Researcher: A glutamate stands out at this site, a negative charge beside a patch of greasy helical side chains. It belongs to our target, a cyanobacterial protein with a transposase IS204/IS1001/IS1096/IS1165 zinc-finger domain.

The target sequence is: MASTRELKILTQLLNLEGIKVISFRQYKGLGIILQIESVSNESICPRCGIKTRQLHQNHKYIIKDLPWGEQQVFLEINKRQFKCKKCQKPFTEDLYFVAKRRKYTKRLANKTVKELLKSDIQTIAIKGNLTTGEIEKMLQDASRENTD

The starting minibinder, 67 residues long, is: DRDREIERELEEMREELKEYPGISEKEIEEVVEEARRKVKDWKLFFAQILIRNLAIRAKREAKARRQ

Predicted structure:
Amino acid sequence: MASTRELKILTQLLNLEGIKVISFRQYKGLGIILQIESVSNESICPRCGIKTRQLHQNHKYIIKDLPWGEQQVFLEINKRQFKCKKCQKPFTEDLYFVAKRRKYTKRLANKTVKELLKSDIQTIAIKGNLTTGEIEKMLQDASRENTD
Amino acid sequence: DRDREIERELEEMREELKEYPGISEKEIEEVVEEARRKVKDWKLFFAQILIRNLAIRAKREAKARRQ
Repeated sequence: MASTRELKILTQLLNLEGIKVISFRQYKGLGIILQIESVSNESICPRCGIKTRQLHQNHKYIIKDLPWGEQQVFLEINKRQFKCKKCQKPFTEDLYFVAKRRKYTKRLANKTVKELLKSDIQTIAIKGNLTTGEIEKMLQDASRENTD
Repeated sequence: DRDREIERELEEMREELKEYPGISEKEIEEVVEEARRKVKDWKLFFAQILIRNLAIRAKREAKARRQ
């Protein structure tokens, strides 16, 4: 098990506000998996704006993040569903660092799109262990975010 | 006049691919239509990146068939 000091350092290196690293494991030939969780135990209903702590269920997700040098970095998180007290309907927490229905962080997507100015999709896919389809979705998302 | 610029980029891609060995006219039209469909609502800047990369993919596929 990683020490408390190691986990604190990893949390600082990860640099995602409100997120902490609770464990770490290394996959030979693939990279590092950081098990992360939110420091907050509550979420805000997108329909009502009311805070709730009532958990409904969890789903495990693995999300690719920026590499550390040549090491691939994966984030493993139990994405929480809460139940709104007022409307009595479940909702999935919003993870600000990953776009909806994406398995990579927004910052990885942003860096990847910038790299396309000097390279091509196939080269970047191989180097970053991404599919060409994922990179195309990164471009699509970037195009929509920059529509003023 | 984004739409006009996109069609210009697509025509340039079509002409570029016509000059590349091993790409049939049918394949060229398929790549051009794929590009048009994918960038339909994209800002020009990002559309140009995708169009360039689809041309690169088509050339690589043709080269691989010759080997």

How do they meet?

Modeller: Every structure and outcome here is a computed prediction, untested by experiment. That glutamate is the target's E136, and it pairs with the binder's K38. The binder's third helix and the preceding loop cover target residues from V113 to T147. Numbers above 100 always belong to the target, and all mutations are in the binder.

Researcher: Is L50A a predicted upgrade or downgrade for binding?

Modeller: A large downgrade. L50, on the third helix, rests against the target's E136 and L139, whereas the alanine mutant has no reliable docked position. A methyl group is probably too short to fill that space.

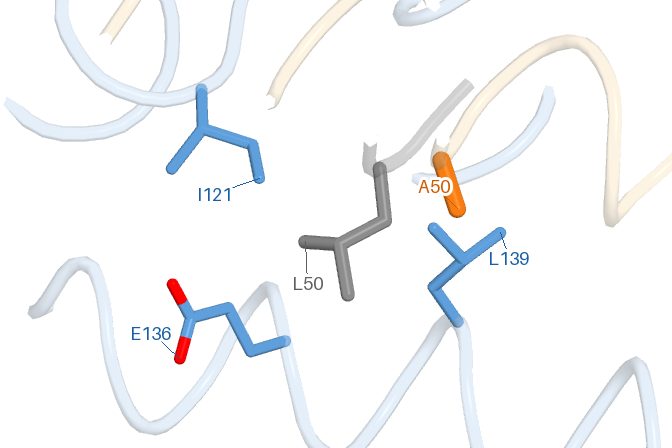
L50A near I121, E136 and L139, with the old side chain gray, the new one orange and target residues blue. Only one of the repeated predictions is pictured each time, with dashes for its possible hydrogen bonds; only those that persist from model to model count as bonds in the text.

Researcher: Give a verdict on K43N: tighter, looser or the same?

Modeller: Tighter, by prediction, so it becomes the parent, the design that new mutants are made from and compared with. Both residues in this loop position hydrogen-bond through their backbone to S143 and also bond to the backbone of N146. Asparagine gives up lysine's packing on N146 and T147, but settles against S143 and adds a hydrogen bond to D148. A compact amide may fit this polar edge better.

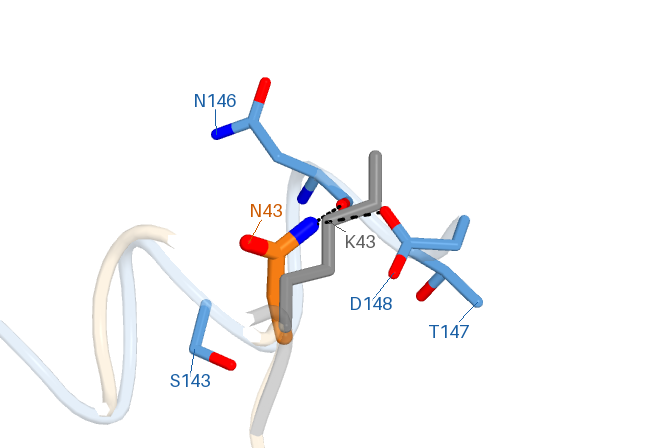
K43N beside the target's S143, N146, T147 and D148.

Researcher: Is K38H an upgrade over the parent?

Modeller: No, it's a large predicted downgrade. K38 reaches from the second helix to form a salt bridge with E136. With histidine, which is shorter and mostly neutral, the binder finds no convincing placement, suggesting that charge or reach matters here.

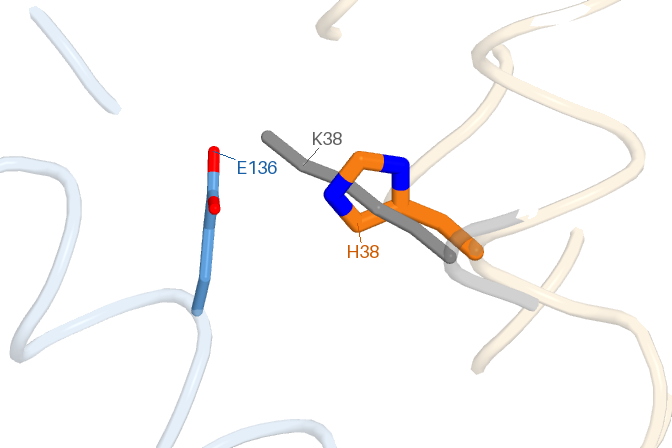
K38H with the target's E136.

Researcher: Does I49M move binding up or down?

Modeller: Down, in the prediction. On the third helix, either side chain lies against L116 and L139, so the contacts don't explain the drop. Flexible methionine may fill the spot less firmly than branched isoleucine.

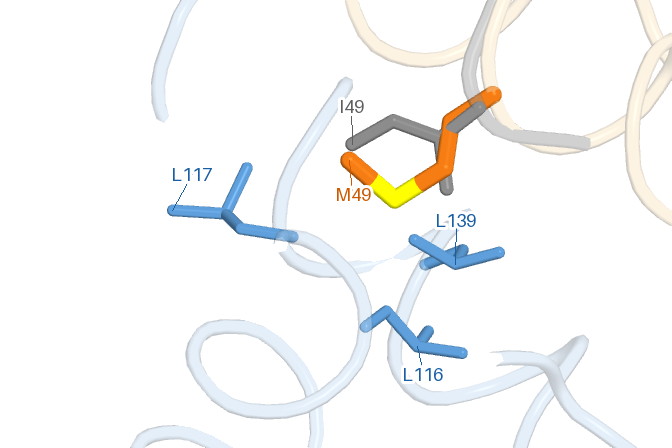
I49M among the target's L116, L117 and L139.

Researcher: Tighter, looser or unchanged with I56H?

Modeller: Much looser, as modelled. Both isoleucine and histidine only graze D120 from the third helix, but the mutant loses the salt bridge between the binder's R60 and D120. The ring may disturb that arginine, one turn along.

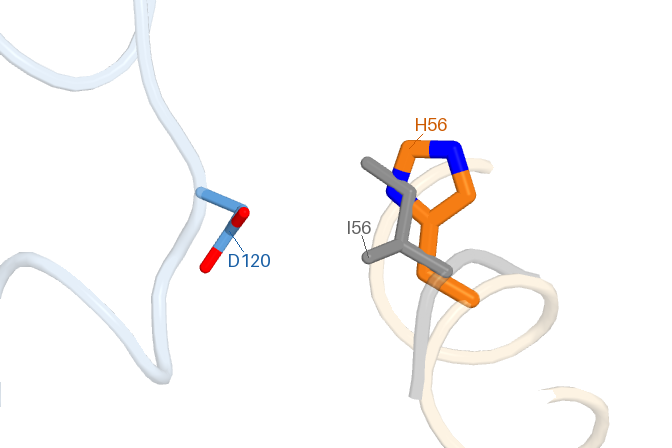
I56H next to the target's D120.

Researcher: Does R52Y improve on the parent?

Modeller: No, it's a predicted downgrade. R52, on the third helix, hydrogen-bonds to the backbone of L116 and S119, while tyrosine merely brushes S119. A rigid aromatic ring may be a poor match for that polar stretch of backbone.

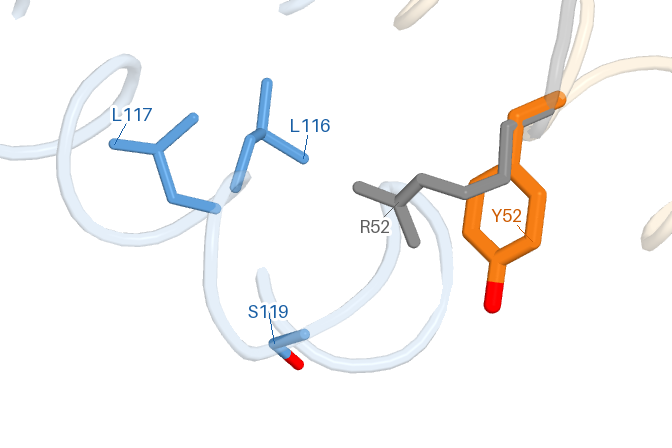
R52Y by the target's L116, L117 and S119.

Researcher: And N43D, upgrade or downgrade?

Modeller: A steep downgrade is expected. Aspartate keeps the S143 contacts but loses the hydrogen bonds to the N146 backbone and D148. It is nearly asparagine's shape, so chemistry is the likely cause: its side chain cannot donate a hydrogen bond, and its charge would repel D148.

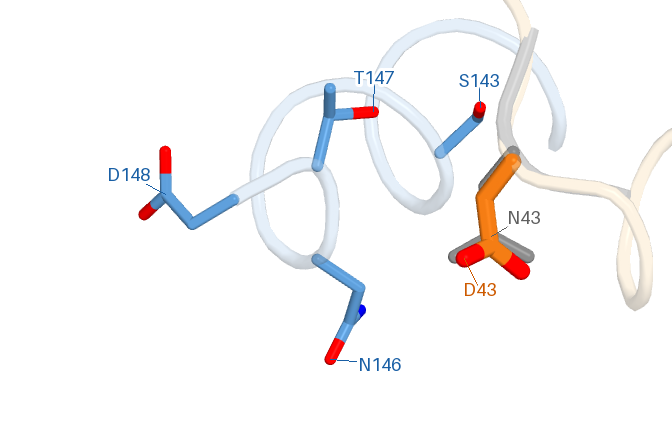
N43D with the target's S143, N146, T147 and D148.

Researcher: What is the verdict on F46Y?

Modeller: Predicted tighter, and the parent now carries K43N+F46Y. This third-helix ring still nestles among V113, A142, S143 and N146, and the new hydroxyl adds a hydrogen bond to N146. Tyrosine seems to suit a hydrophobic hollow with a polar rim. In this parent, N43 no longer shows its bond to D148.

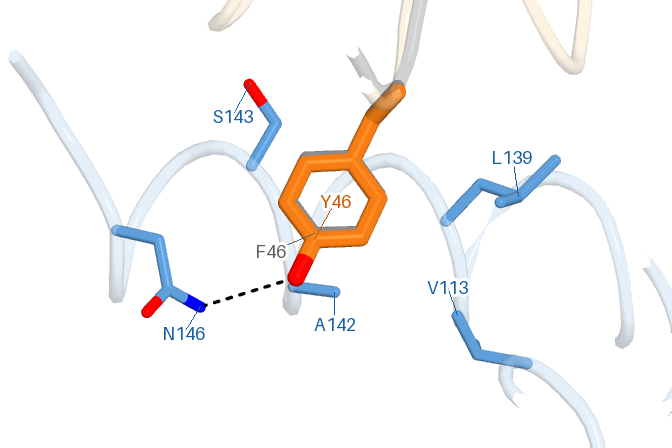
F46Y amid the target's V113, L139, A142, S143 and N146.

Researcher: Is N43G an upgrade over that parent?

Modeller: No, it is computed to be far worse. Glycine retains the backbone hydrogen bond to S143, but loses the packing there and the bond to the N146 backbone. The binder's L50 also comes off L139, so a floppier loop may unsettle the neighbouring helix.

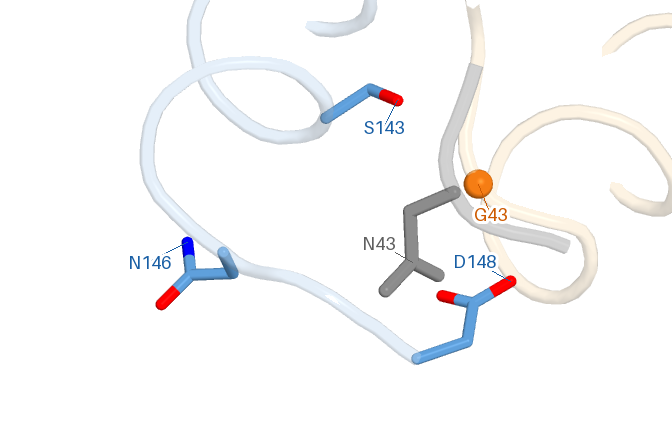
N43G near the target's S143, N146 and D148.

Researcher: Is I28A a gain or a loss for binding?

Modeller: Neither; it's a predicted sideways move, and the parent stays. This second-helix position makes no lasting contact with the target as isoleucine or alanine, which probably explains the tolerance.

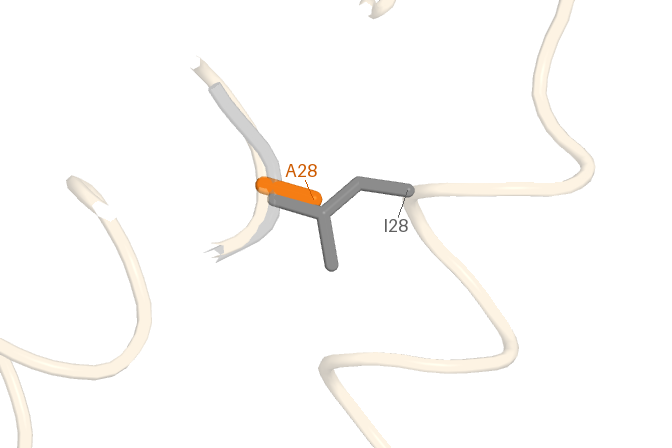
I28A, with no target residue close enough to be drawn.

Researcher: Tighter, looser or the same for R52K?

Modeller: About the same in the prediction, so arginine stays. Lysine loses the hydrogen bonds to the L116 and S119 backbone and holds no steady contact. Those bonds therefore look dispensable, and their loss alone is unlikely to explain R52Y. A flexible, positive side chain may be what counts.

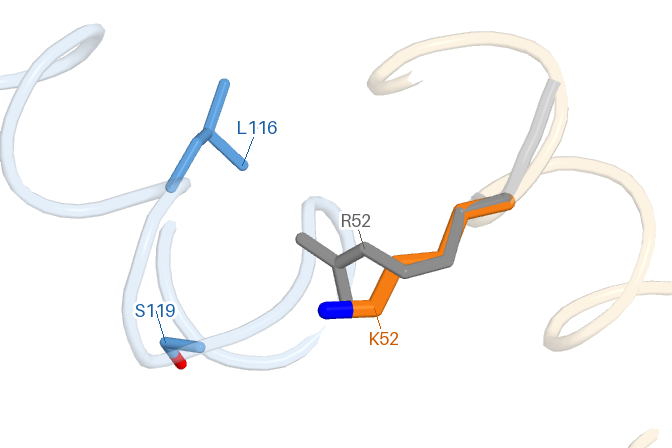
R52K beside the target's L116 and S119.

Researcher: Does I56A beat the parent?

Modeller: No, it's a large modelled downgrade. The light touch on D120 disappears, and so do R60's salt bridge to D120 and R52's hydrogen bond to the S119 backbone. Since histidine also cost that salt bridge, I56 probably braces its neighbours, doing more than its own contact suggests.

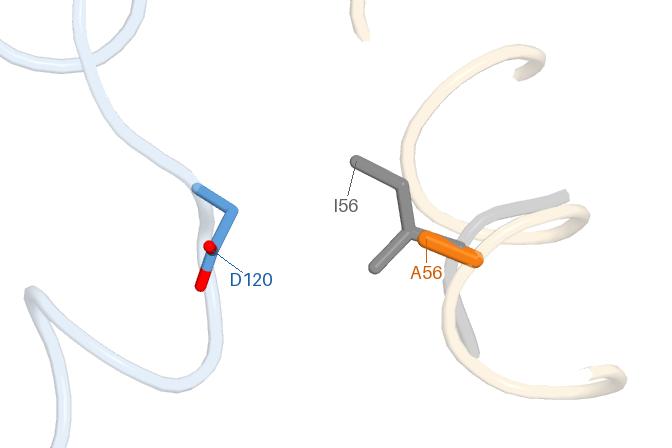
I56A with the target's D120.

Researcher: Which way does L50V go?

Modeller: Sharply down, by prediction. Where leucine meets E136 and L139, valine leaves the complex without a dependable arrangement. Like alanine, it is hydrophobic but shorter, which points to a need for leucine's reach.

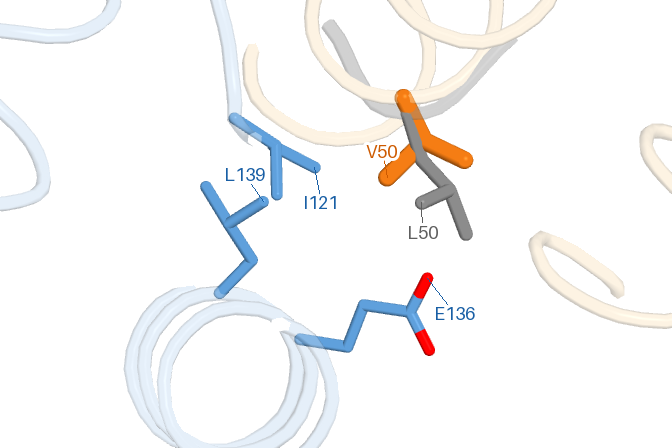
L50V near the target's I121, E136 and L139.

Researcher: Your verdict on N43P?

Modeller: Far looser, as computed. Asparagine engages S143 and the N146 backbone, but the proline mutant yields no trustworthy binding geometry. Proline has neither a side-chain amide nor a backbone NH, and it may force the loop out of shape.

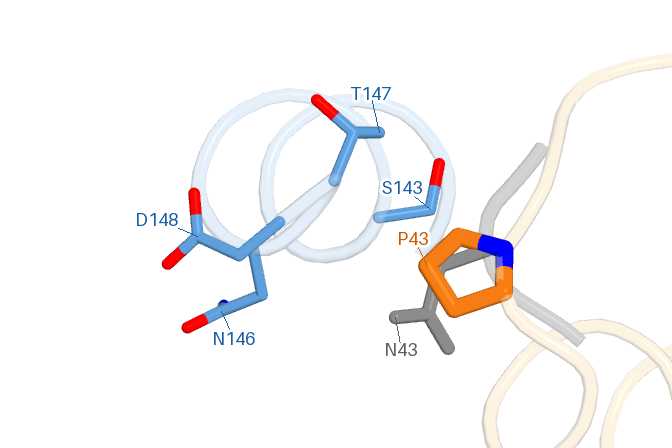
N43P by the target's S143, N146, T147 and D148.

Researcher: Is F45P an upgrade over the parent?

Modeller: No, it's a large predicted downgrade. F45, early in the third helix, leans on L117, and proline makes no sustained contact. N43 gains a hydrogen bond to the S143 backbone but stops packing on that residue, and L50 loses L139. The missing ring, a distorted helix or both could be responsible.

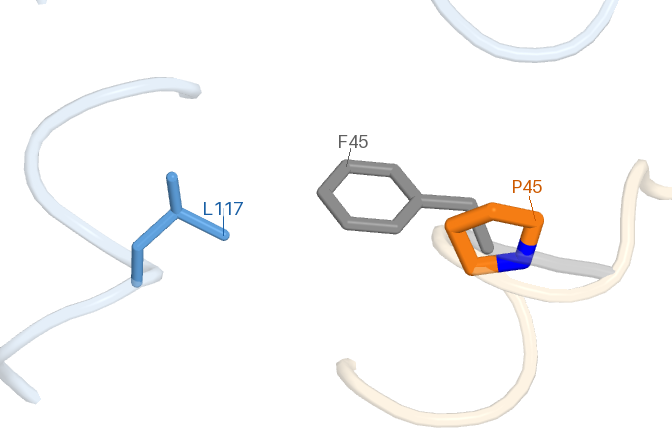
F45P next to the target's L117.

Researcher: For W42L, upgrade or downgrade?

Modeller: A large downgrade in the model. The loop tryptophan spans L139, Q140 and S143, while leucine reaches only the last two. Packing is also lost between the binder's N43 and S143, Y46 and N146, and I49 and L139. The broad indole appears to seat this whole region.

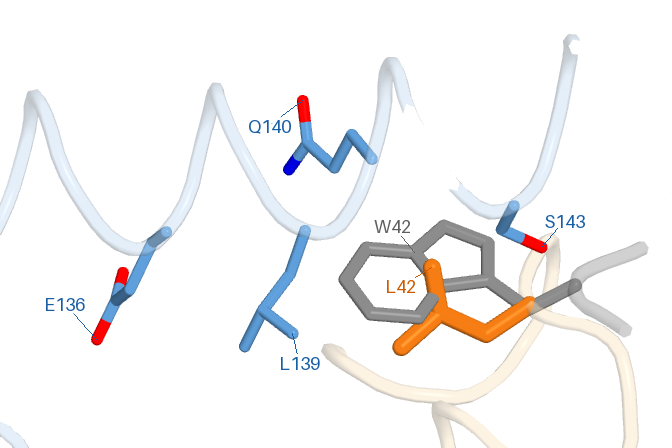
W42L with the target's E136, L139, Q140 and S143.

Researcher: Is K38E tighter, looser or the same?

Modeller: It is expected to be much looser. Lysine's salt bridge partner, E136, would now face another acid, and no credible complex emerges. Together with histidine, this argues for a positive charge here.

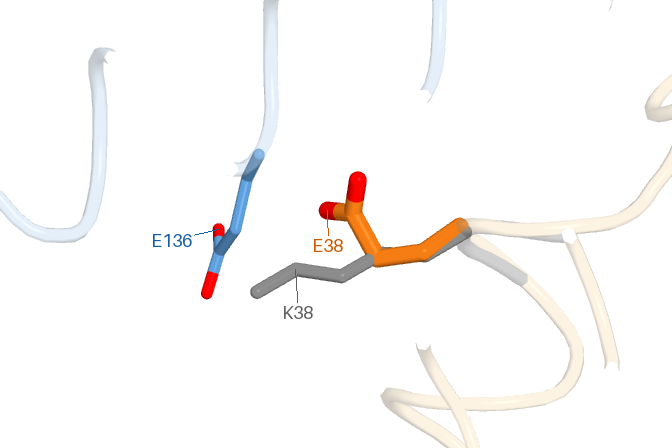
K38E with the target's E136.

Researcher: Does R60Y improve on the parent?

Modeller: No, it's a predicted downgrade. Late in the third helix, R60 forms the salt bridge with D120 and both hydrogen-bonds to and lies against Q122. Tyrosine keeps none of this, presumably because it lacks arginine's charge and flexible reach.

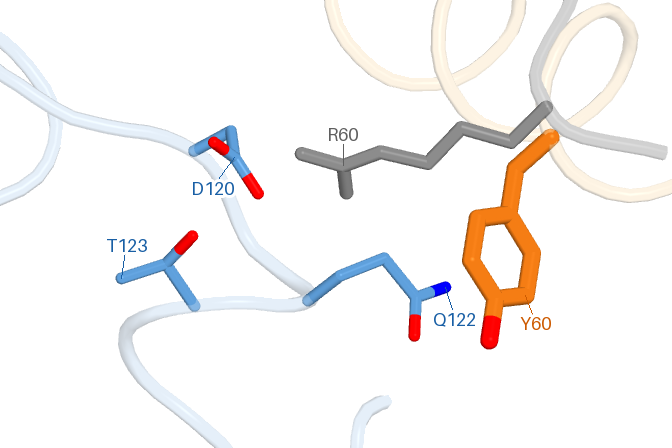
R60Y near the target's D120, Q122 and T123.

Researcher: Is N53F an upgrade or a downgrade?

Modeller: A large predicted downgrade. N53, midway along the third helix, tucks against D120 and I121 and hydrogen-bonds to the I121 backbone. The phenylalanine mutant cannot be placed with confidence. Its ring cannot make that bond and is probably too bulky.

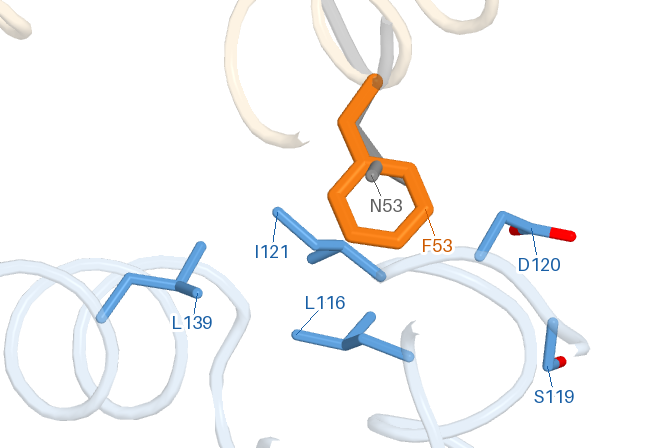
N53F, laid onto the parent's pose, among the target's L116, S119, D120, I121 and L139.

Researcher: Which design comes out best overall?

Modeller: K43N+F46Y, which is predicted to bind far better than the start and has a confidently modelled interface.

Its sequence is: DRDREIERELEEMREELKEYPGISEKEIEEVVEEARRKVKDWNLFYAQILIRNLAIRAKREAKARRQ

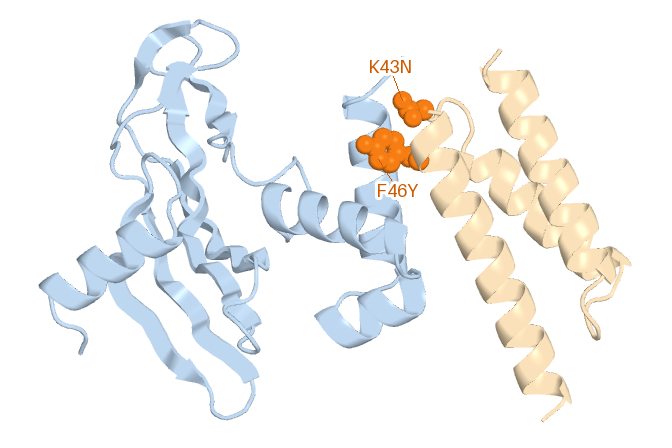
The whole final complex, with the target pale blue, the binder pale orange and the side chains changed by K43N+F46Y as orange spheres.

Researcher: So what does this target want from a binder?

Modeller: The predictions favor a well-filled hydrophobic centre: the binder's W42 across L139, Q140 and S143, F45 on L117, I49 against L116, L117 and L139, and a full-length leucine at 50 against E136 and L139. At 46 they prefer tyrosine, which keeps the aromatic packing and bonds to N146.

Around that centre, they favor positive charges facing the target's acids, K38 for E136 and R60 for D120, with I56 apparently supporting the latter. Compact neutral amides suit the exposed target backbone, N43 at N146 and N53 at I121. Position 52 accepts arginine or lysine, and 28 tolerates alanine.

They disfavor smaller side chains at 42, 50 and 56, methionine at 49, histidine at 38 or 56, and aromatic rings at 52, 53 or 60. They also argue against acids at 38 or 43, glycine at 43, and proline at 43 or 45.